# Designing a nanobody against an AraC/XylS-type helix-turn-helix protein

The target is an HTH araC/xylS-type domain-containing protein from Gammaproteobacteria.

Target sequence: MNQYDTILALLGWIESNLTKRLTIERVSDKSGYTKFHLQRMFKSVTGRSICAYIRGRQLSMAAMELRMTKRPIIDIAAAWHFDSQQSFTRAFKKQFGYTPARYRKSDDWELEGMEIPLYLVSVDVAACISK

Starting nanobody, numbered sequentially along the chain: QVQLVETGGGLVQTGGSLRLSCKASGRTSSIFLTGWFRQAPGKERDFVAKISSDGSDITYADSVKGRFTISRDNASNMVYLLMNNLKPEDTAVYYCAALSPVYYGGIPPGISLYWGQGTQVTVSS

Structure prediction before any mutation:
Amino acid sequence: MNQYDTILALLGWIESNLTKRLTIERVSDKSGYTKFHLQRMFKSVTGRSICAYIRGRQLSMAAMELRMTKRPIIDIAAAWHFDSQQSFTRAFKKQFGYTPARYRKSDDWELEGMEIPLYLVSVDVAACISK
Amino acid sequence: QVQLVETGGGLVQTGGSLRLSCKASGRTSSIFLTGWFRQAPGKERDFVAKISSDGSDITYADSVKGRFTISRDNASNMVYLLMNNLKPEDTAVYYCAALSPVYYGGIPPGISLYWGQGTQVTVSS
């Protein structure tokens, strides 16, 4: 089985476990590869670091909650394992260009910053990502 | 997943009225926001109005407040935009838009934005 199929299986597992605090240690243990080899392999196939991918997906789920619910921002931040609303706001703004409060209220419906699960990408697009 | 069809556009004189309709079909039960946008020739698309699926959260662009009314009929999956006191600057293609969760394998990994084809509104002086 090649690196591509290994990473696709891992992407599915990551998606099923997004609500958990996913450290590189935890993902490495699941994959059966060392942290070093996993990070290299993941970046080679996907073009992204594994930690940046996981965080981008978690922030995208938080963005859904911001738009779909009136749940307090501090509760959303806690649900996604941010240490504070402040750290959540900083990371969210980096990805989406808006603070969580501004994003929730924005009339800009173009969904920039949303990152869909890579396992949903077509074979041709996935091959392009992996080079 | 969701299809949107606008009707009700046309030619009207300044001060006139039109009612635009947006019919949603497909997986409409997951829509949580519906709105109207407009695009004048050579300009970017602008927000006009939005309404939440339960009708409790309604917002208008400043340029249309007091003149336009958004409403919905959930039984028919219709969202309406009643436009009164129309002005030449209201001339644009009007688009219905909807936000809904994206579902792949039963998990909603994101939000999808759906657009209608647009309907022309022309306000003559």
């Amino acid at each position: 089985m090649n690196q591509y199929d290994t990473i696709l299986a891992l992407l599915g597992w990551i998606e099923s476990n997004l609500t958990k605090r996913l450290t590189i240690e935890r993902v490495s243990d699941k994959s059966g590869y060392t942290k070093f080899h996993l990070q290299r392999m993941f970046k080679s196939v996907t073009g992204r670091s594994i930690c940046a991918y996981i965080r981008g997906r978690q922030l995208s789920m938080a963005a859904m909650e911001l738009r779909m619910t009136k749940r307090p921002i501090i509760d959303i931040a806690a649900a996604w394992h941010f240490d504070s609303q402040q750290s959540f706001t900083r990371a969210f703004k980096k990805q989406f260009g808006y603070t969580p409060a501004r994003y929730r209220k924005s009339d800009d419906w173009e969904l920039e910053g949303m990152e869909i699960p890579l396992y949903l990408v077509s074979v041709d697009v996935a091959a392009c990502i992996s080079k | 997943q969701v299809q949107l069809v606008e009707t009700g556009g046309g030619l009207v004189q300044t001060g006139g009225s039109l009612r635009l309709s947006c019919k949603a079909s497909g997986r409409t039960s997951s829509i949580f926001l519906t709105g109207w946008f407009r695009q004048a020739p050579g300009k970017e698309r602008d927000f006009v109005a939005k309404i939440s699926s339960d009708g409790s959260d309604i917002t208008y662009a400043d340029s249309v407040k007091g003149r336009f009314t958004i409403s919905r009929d959930n039984a028919s999956n219709m969202v309406y935009l009643l436009m009164n006191n129309l002005k030449p600057e209201d001339t644009a293609v009007y688009y219905c838009a909807a936000l809904s969760p994206v579902y792949y394998g039963g998990i909603p990994p994101g939000i999808s934005l759906y657009w209608g084809q647009g309907t022309q509104v022309t306000v003559s002086s």

All structures and outcomes described here are computed predictions, and none has been measured in the laboratory.

Step 1. With tyrosine in place of Pro101 in the nanobody's CDR3, predicted binding is reduced. In the starting design, the proline rests against Met68 on a target helix, whereas the variant cannot be placed on the target with confidence. Tyrosine may be too bulky here, or the loop may need proline's constraint on its backbone. The starting design remains the running best.

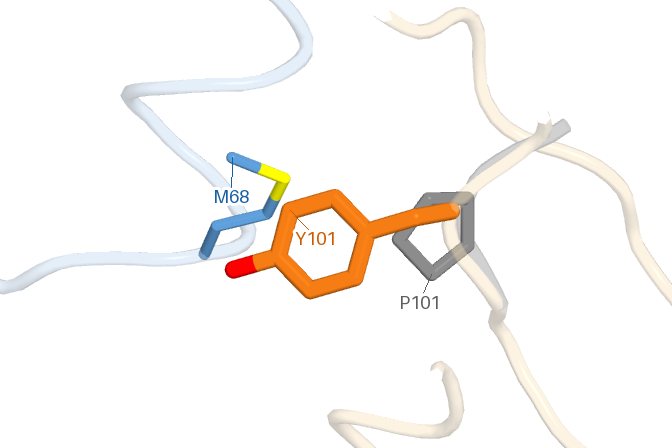
Tyrosine in place of Pro101 near target Met68, with the old side chain in gray, the new one in orange and the target's residues in blue. Here and below, any dashes link polar atoms that lie close in one sampled model; a bond that most other predictions lack is treated as absent in the text.

Step 2. Isoleucine in place of Phe32, in CDR1, gives a poorer predicted binder. The phenylalanine lies against target Arg67 and Met68, and flat aromatic rings pair well with both arginine and methionine. Isoleucine is still hydrophobic but is shorter and branched, so it probably covers this surface less well. No reliable complex emerges, and Phe32 stays.

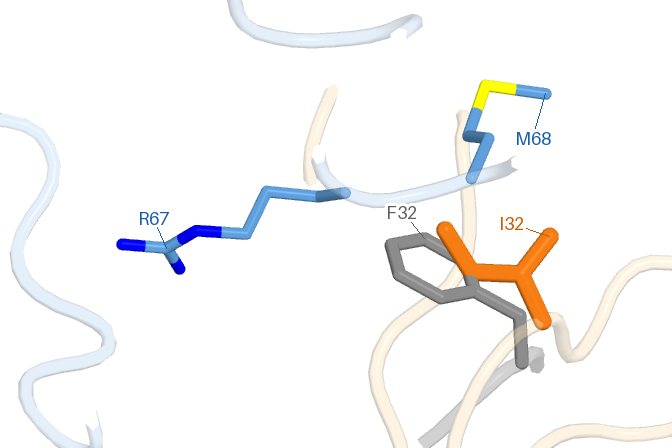
Isoleucine in place of Phe32, shown with target Arg67 and Met68.

Step 3. Putting aspartate in place of Ala97, at the base of CDR3, brings a large predicted loss. The alanine's methyl group touches target Trp109, a loop residue also surrounded by the binder's Leu33, Phe37, Lys50, Leu99 and Leu113. Burying a carboxylate in this largely nonpolar pocket would mean stripping away its water, a likely reason the variant finds no dependable binding position. The change is dropped.

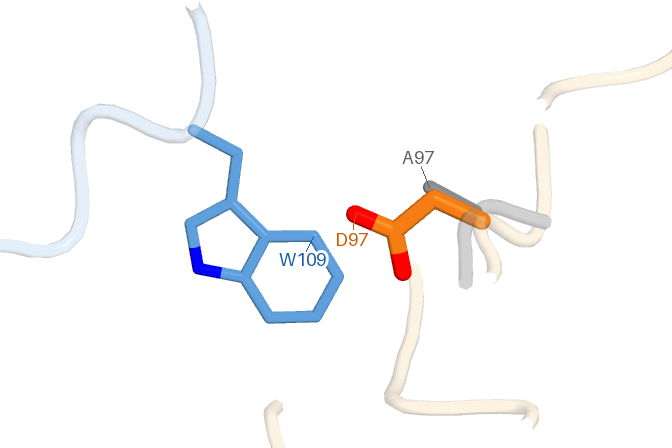
Aspartate in place of Ala97 beside target Trp109, with the variant overlaid on the earlier design's pose.

Step 4. When CDR3 carries valine in place of Ile111, computed binding goes down. The isoleucine sits among Met64, Arg67 and Met68 of the target's helix and Met114 of its loop. Valine is only one carbon smaller, yet the modelled complex becomes uncertain. This suggests that the methionine-rich patch needs the full reach of isoleucine, which is retained.

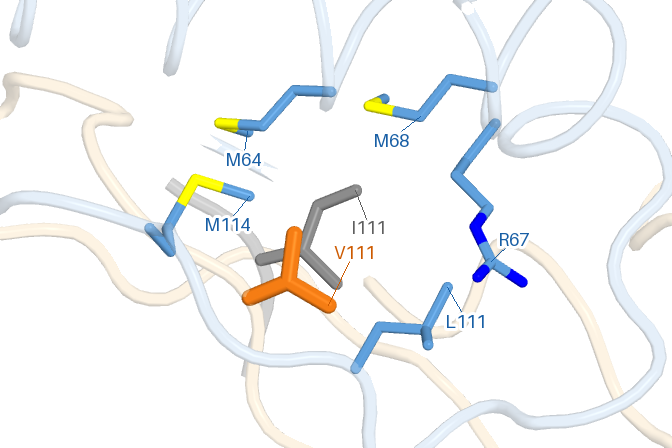
Valine in place of Ile111, shown with target Met64, Arg67, Met68, Leu111 and Met114.

Step 5. With glycine in place of Leu99 in CDR3, the modelled interaction gets much weaker. Leucine forms part of the pocket around target Trp109. Glycine removes that side chain and makes the backbone more flexible, and either effect could explain why the variant has no well-defined placement. The running best is unchanged.

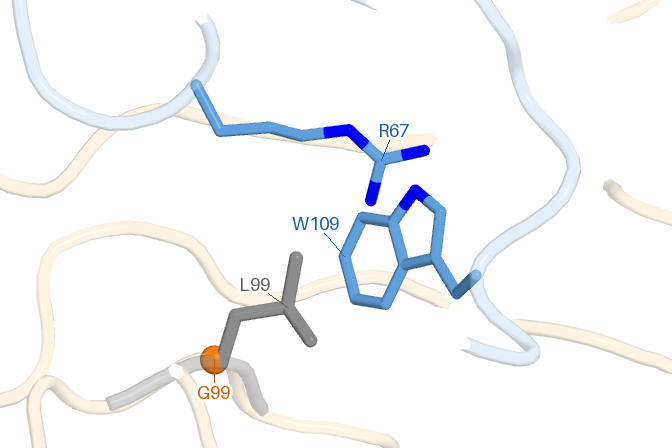
Glycine in place of Leu99 near target Arg67 and Trp109, overlaid on the earlier design's pose.

Step 6. Proline in place of Gly35 in CDR1, together with threonine in place of Leu113 in CDR3, greatly reduces predicted binding. Gly35 only grazes target Trp109, while Leu113 lies against both Trp109 and Glu110. Proline could distort the strand beneath the tryptophan, and threonine brings a polar group to the pocket's edge. Without a trustworthy complex or either single change, the loss cannot be assigned to one of them. Both are discarded.

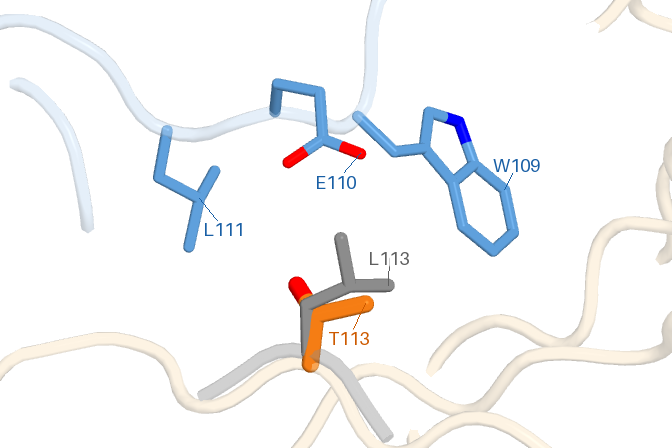
Threonine in place of Leu113 near target Trp109, Glu110 and Leu111, overlaid on the earlier design's pose.

Step 7. Two CDR3 changes, tyrosine in place of Ala97 and glutamate in place of Tyr104, make a far poorer predicted binder. Ala97 adjoins target Trp109 and Tyr104 leans on target Leu120, but the variant's contacts cannot be established. A large ring at 97 may occupy space the tryptophan needs, which would fit with step 3 if this position requires something small and nonpolar. Glutamate may also contribute, and neither change is kept.

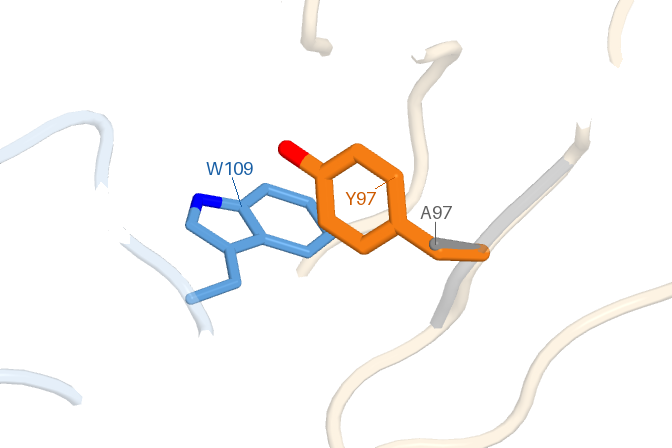
Tyrosine in place of Ala97 beside target Trp109, overlaid on the earlier design's pose.

Step 8. Tyrosine in place of Phe32 in CDR1 produces a predicted loss. The ring that meets target Arg67 and Met68 is preserved and merely gains a hydroxyl, yet the nanobody no longer docks convincingly. Taken with step 2, this suggests that the site is particular about shape and polarity, and that being hydrophobic or aromatic is not enough. Phe32 stays.

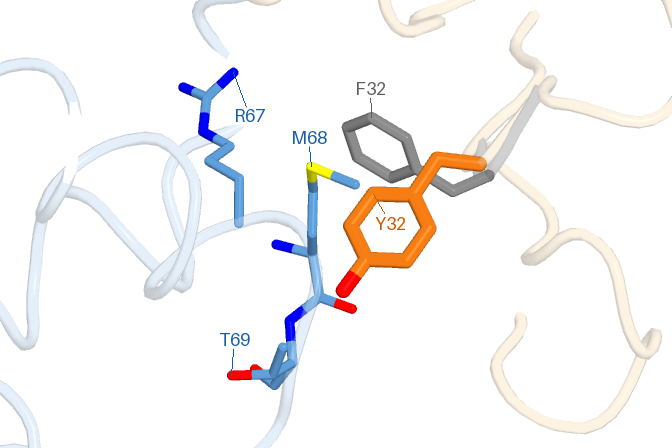
Tyrosine in place of Phe32 near target Arg67, Met68 and Thr69, overlaid on the earlier design's pose.

Step 9. With isoleucine in place of Leu99 and lysine in place of Tyr104, both in CDR3, computed binding goes down. The original residues contact target Trp109 and Leu120, respectively, and the variant's position is unresolved. Isoleucine branches closer to the backbone than leucine and may fit the tryptophan less well, although this pair cannot separate that effect from the lysine's. The starting design is still the running best.

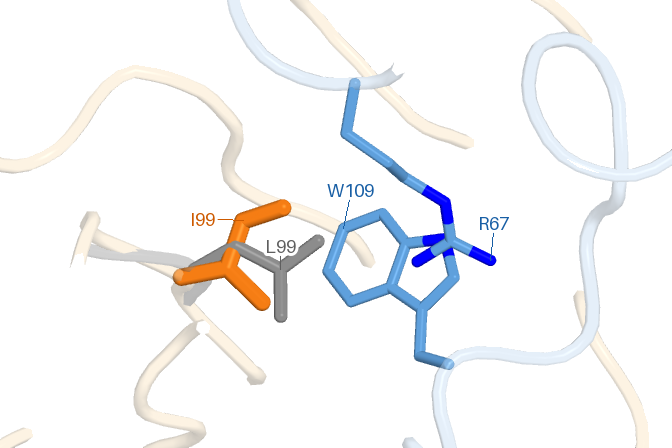
Isoleucine in place of Leu99 near target Arg67 and Trp109, overlaid on the earlier design's pose.

Step 10. Tyrosine in place of Lys50 in CDR2, combined with valine in place of Ile111 in CDR3, weakens the modelled interaction. Lys50 forms a salt bridge with target Asp107 and also lies along Trp109, and tyrosine cannot supply that positive charge. No credible complex is obtained. Because Val111 alone gives a predicted loss in step 4, the cost of replacing the lysine remains unknown. Both changes are set aside.

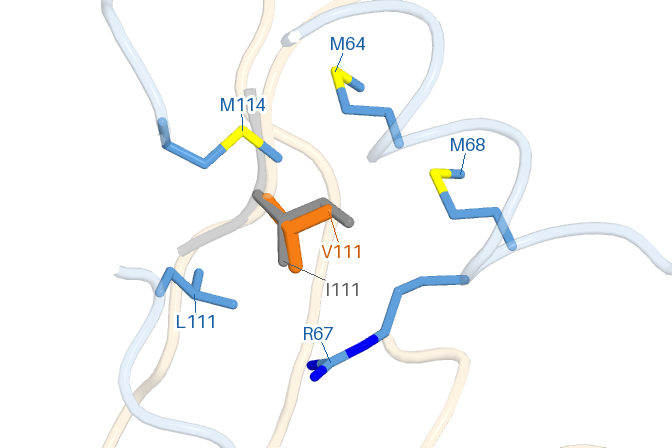
Valine in place of Ile111 near target Met64, Arg67, Met68, Leu111 and Met114, overlaid on the earlier design's pose.

Step 11. With valine in place of Pro109 in CDR3, predicted binding is greatly improved. The proline touches Pro117 and Leu120 of the target and makes a backbone hydrogen bond to its Arg57. Valine keeps the nonpolar contacts, though the hydrogen bond is not seen in this model, and the binder's Tyr104 now also reaches target Tyr119. Removing proline's backbone constraint may let the loop settle more favorably while preserving a compact hydrophobic side chain. This variant becomes the running best.

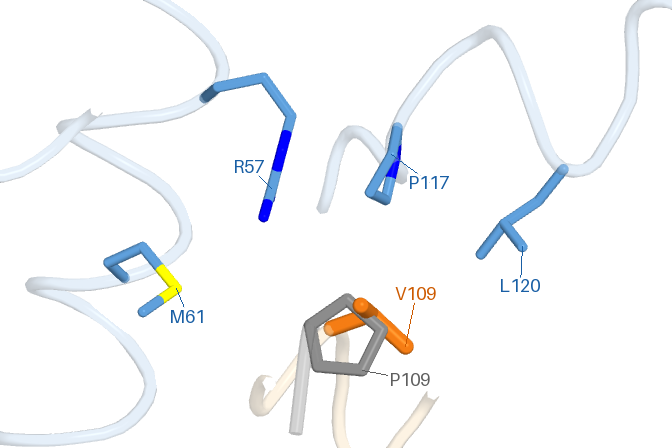
Valine in place of Pro109, shown with target Arg57, Met61, Pro117 and Leu120.

Step 12. Lysine in place of Tyr104 and alanine in place of Leu113, both in CDR3, yield a better predicted binder. Tyr104 touches target Tyr119 and Leu120, while lysine retains only the Leu120 contact, presumably through its hydrocarbon stem. Alanine just brushes target Trp109 and Glu110, where leucine sits firmly. Elsewhere, the binder's Lys50 regains the salt bridge to target Asp107 seen in the starting design. Trimming these side chains may allow better seating, but neither change can be credited alone. Both enter the running best.

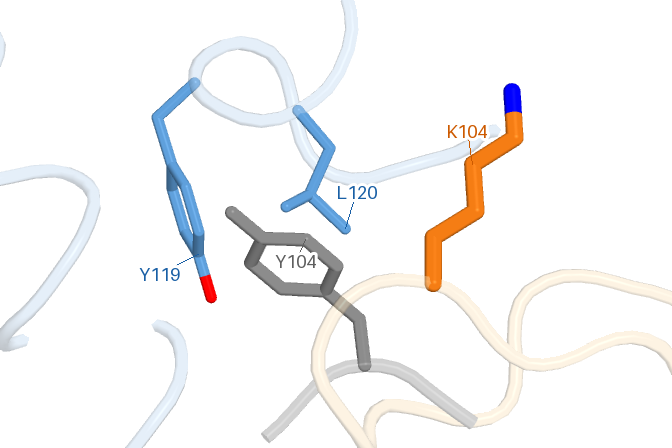
Lysine in place of Tyr104, shown with target Tyr119 and Leu120.

Step 13. Histidine in place of Gly110 in CDR3 reduces predicted binding. Glycine makes only glancing contact with target Met64 and Met114. Histidine presses against target Met114 and Ile116, and the binder's framework Trp115 gains a contact with target Glu110. These added contacts do not explain the loss; perhaps the loop needs glycine's backbone freedom, or a polar ring suits this hydrophobic surface poorly. Gly110 is retained.

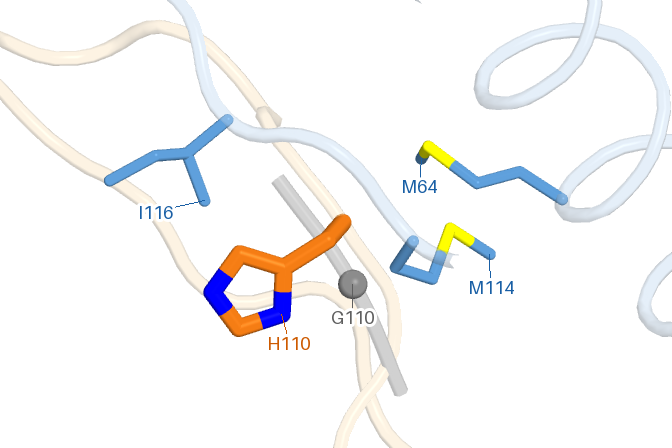
Histidine in place of Gly110, shown with target Met64, Met114 and Ile116.

Step 14. With serine in place of Ile107 in CDR3, computed binding goes up. In the running best, the isoleucine lies against Glu15 on a target helix, whereas serine has no lasting contact with the target. A hydrophobic group beside a carboxylate is a poor chemical match, so a small polar residue may help by leaving the glutamate open to water. Ser107 joins the running best.

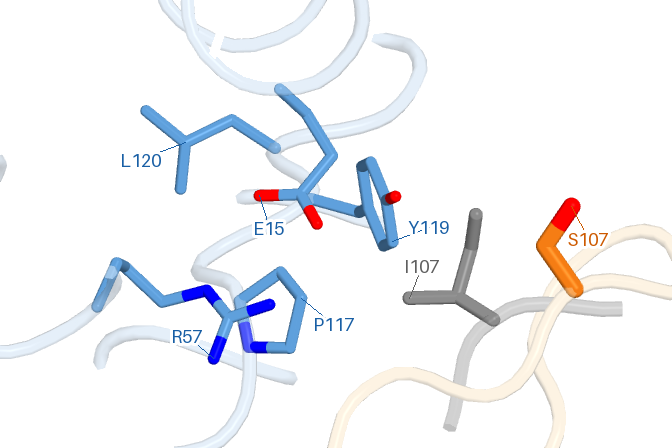
Serine in place of Ile107, shown with target Glu15, Arg57, Pro117, Tyr119 and Leu120.

Step 15. Glycine in place of Leu99, now made in the CDR3 of the updated running best, causes a large predicted loss. As in step 5, the leucine that lies against target Trp109 is removed and no convincing complex remains. The changes accumulated elsewhere evidently do not compensate for it, so Leu99 is kept.

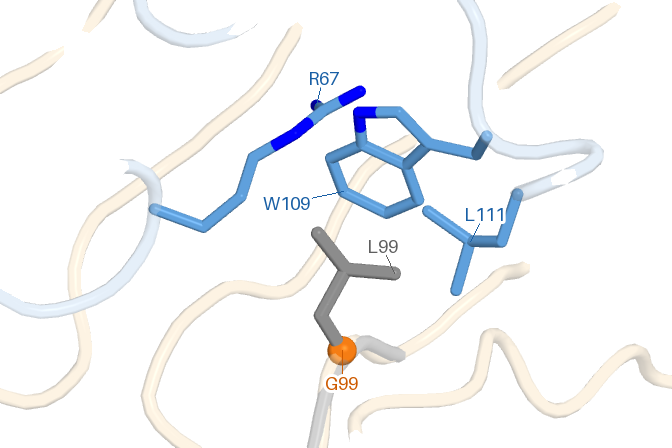
Glycine in place of Leu99 near target Arg67, Trp109 and Leu111, overlaid on the earlier design's pose.

The best design overall is the one from step 14, carrying Lys104, Ser107, Val109 and Ala113. It is a far better predicted binder than the starting nanobody, and its interface is modelled with confidence.

Final nanobody sequence: QVQLVETGGGLVQTGGSLRLSCKASGRTSSIFLTGWFRQAPGKERDFVAKISSDGSDITYADSVKGRFTISRDNASNMVYLLMNNLKPEDTAVYYCAALSPVYKGGSPVGISAYWGQGTQVTVSS

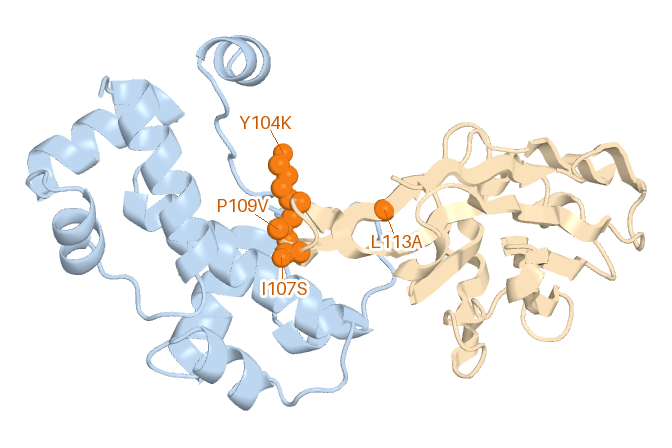
The whole final complex, with the target in pale blue, the binder in pale orange and the side chains that differ from the start as orange spheres.

For this target, the predictions favor a close-fitting, mostly nonpolar pocket around its Trp109. In the final design, the binder's Leu33, Phe37, Lys50, Ala97, Leu99, Ala113 and Trp115 provide it. Leucine at 99 and a small, uncharged residue at 97 have the clearest support. Beside the pocket, positive charges complement the target's acidic loop: binder Lys50 pairs with Asp107, which binder Phe47 also touches, and binder Arg45 pairs with Glu110. Neither salt bridge is tested in isolation.

On the target's helical patch of Met64, Arg67 and Met68, the predictions favor precisely shaped hydrophobic residues, namely the binder's Phe32, Pro101 and Ile111, with Pro108 alongside. Against target Pro117, they favor valine over proline at binder position 109, and in the final model its backbone again hydrogen-bonds to target Arg57. Binder Lys104, which finishes against target Tyr119, is accommodated, and a small polar residue is preferred at binder position 107, near target Glu15.

The changes to avoid, according to these predictions, are a negative charge or a cavity beside target Trp109, even modest alterations of binder Phe32 or Ile111, and bulky rings at binder positions 101 and 110. Fit appears to matter more than the amount of contact, since predicted binding goes down when histidine adds contacts and goes up when serine gives one away.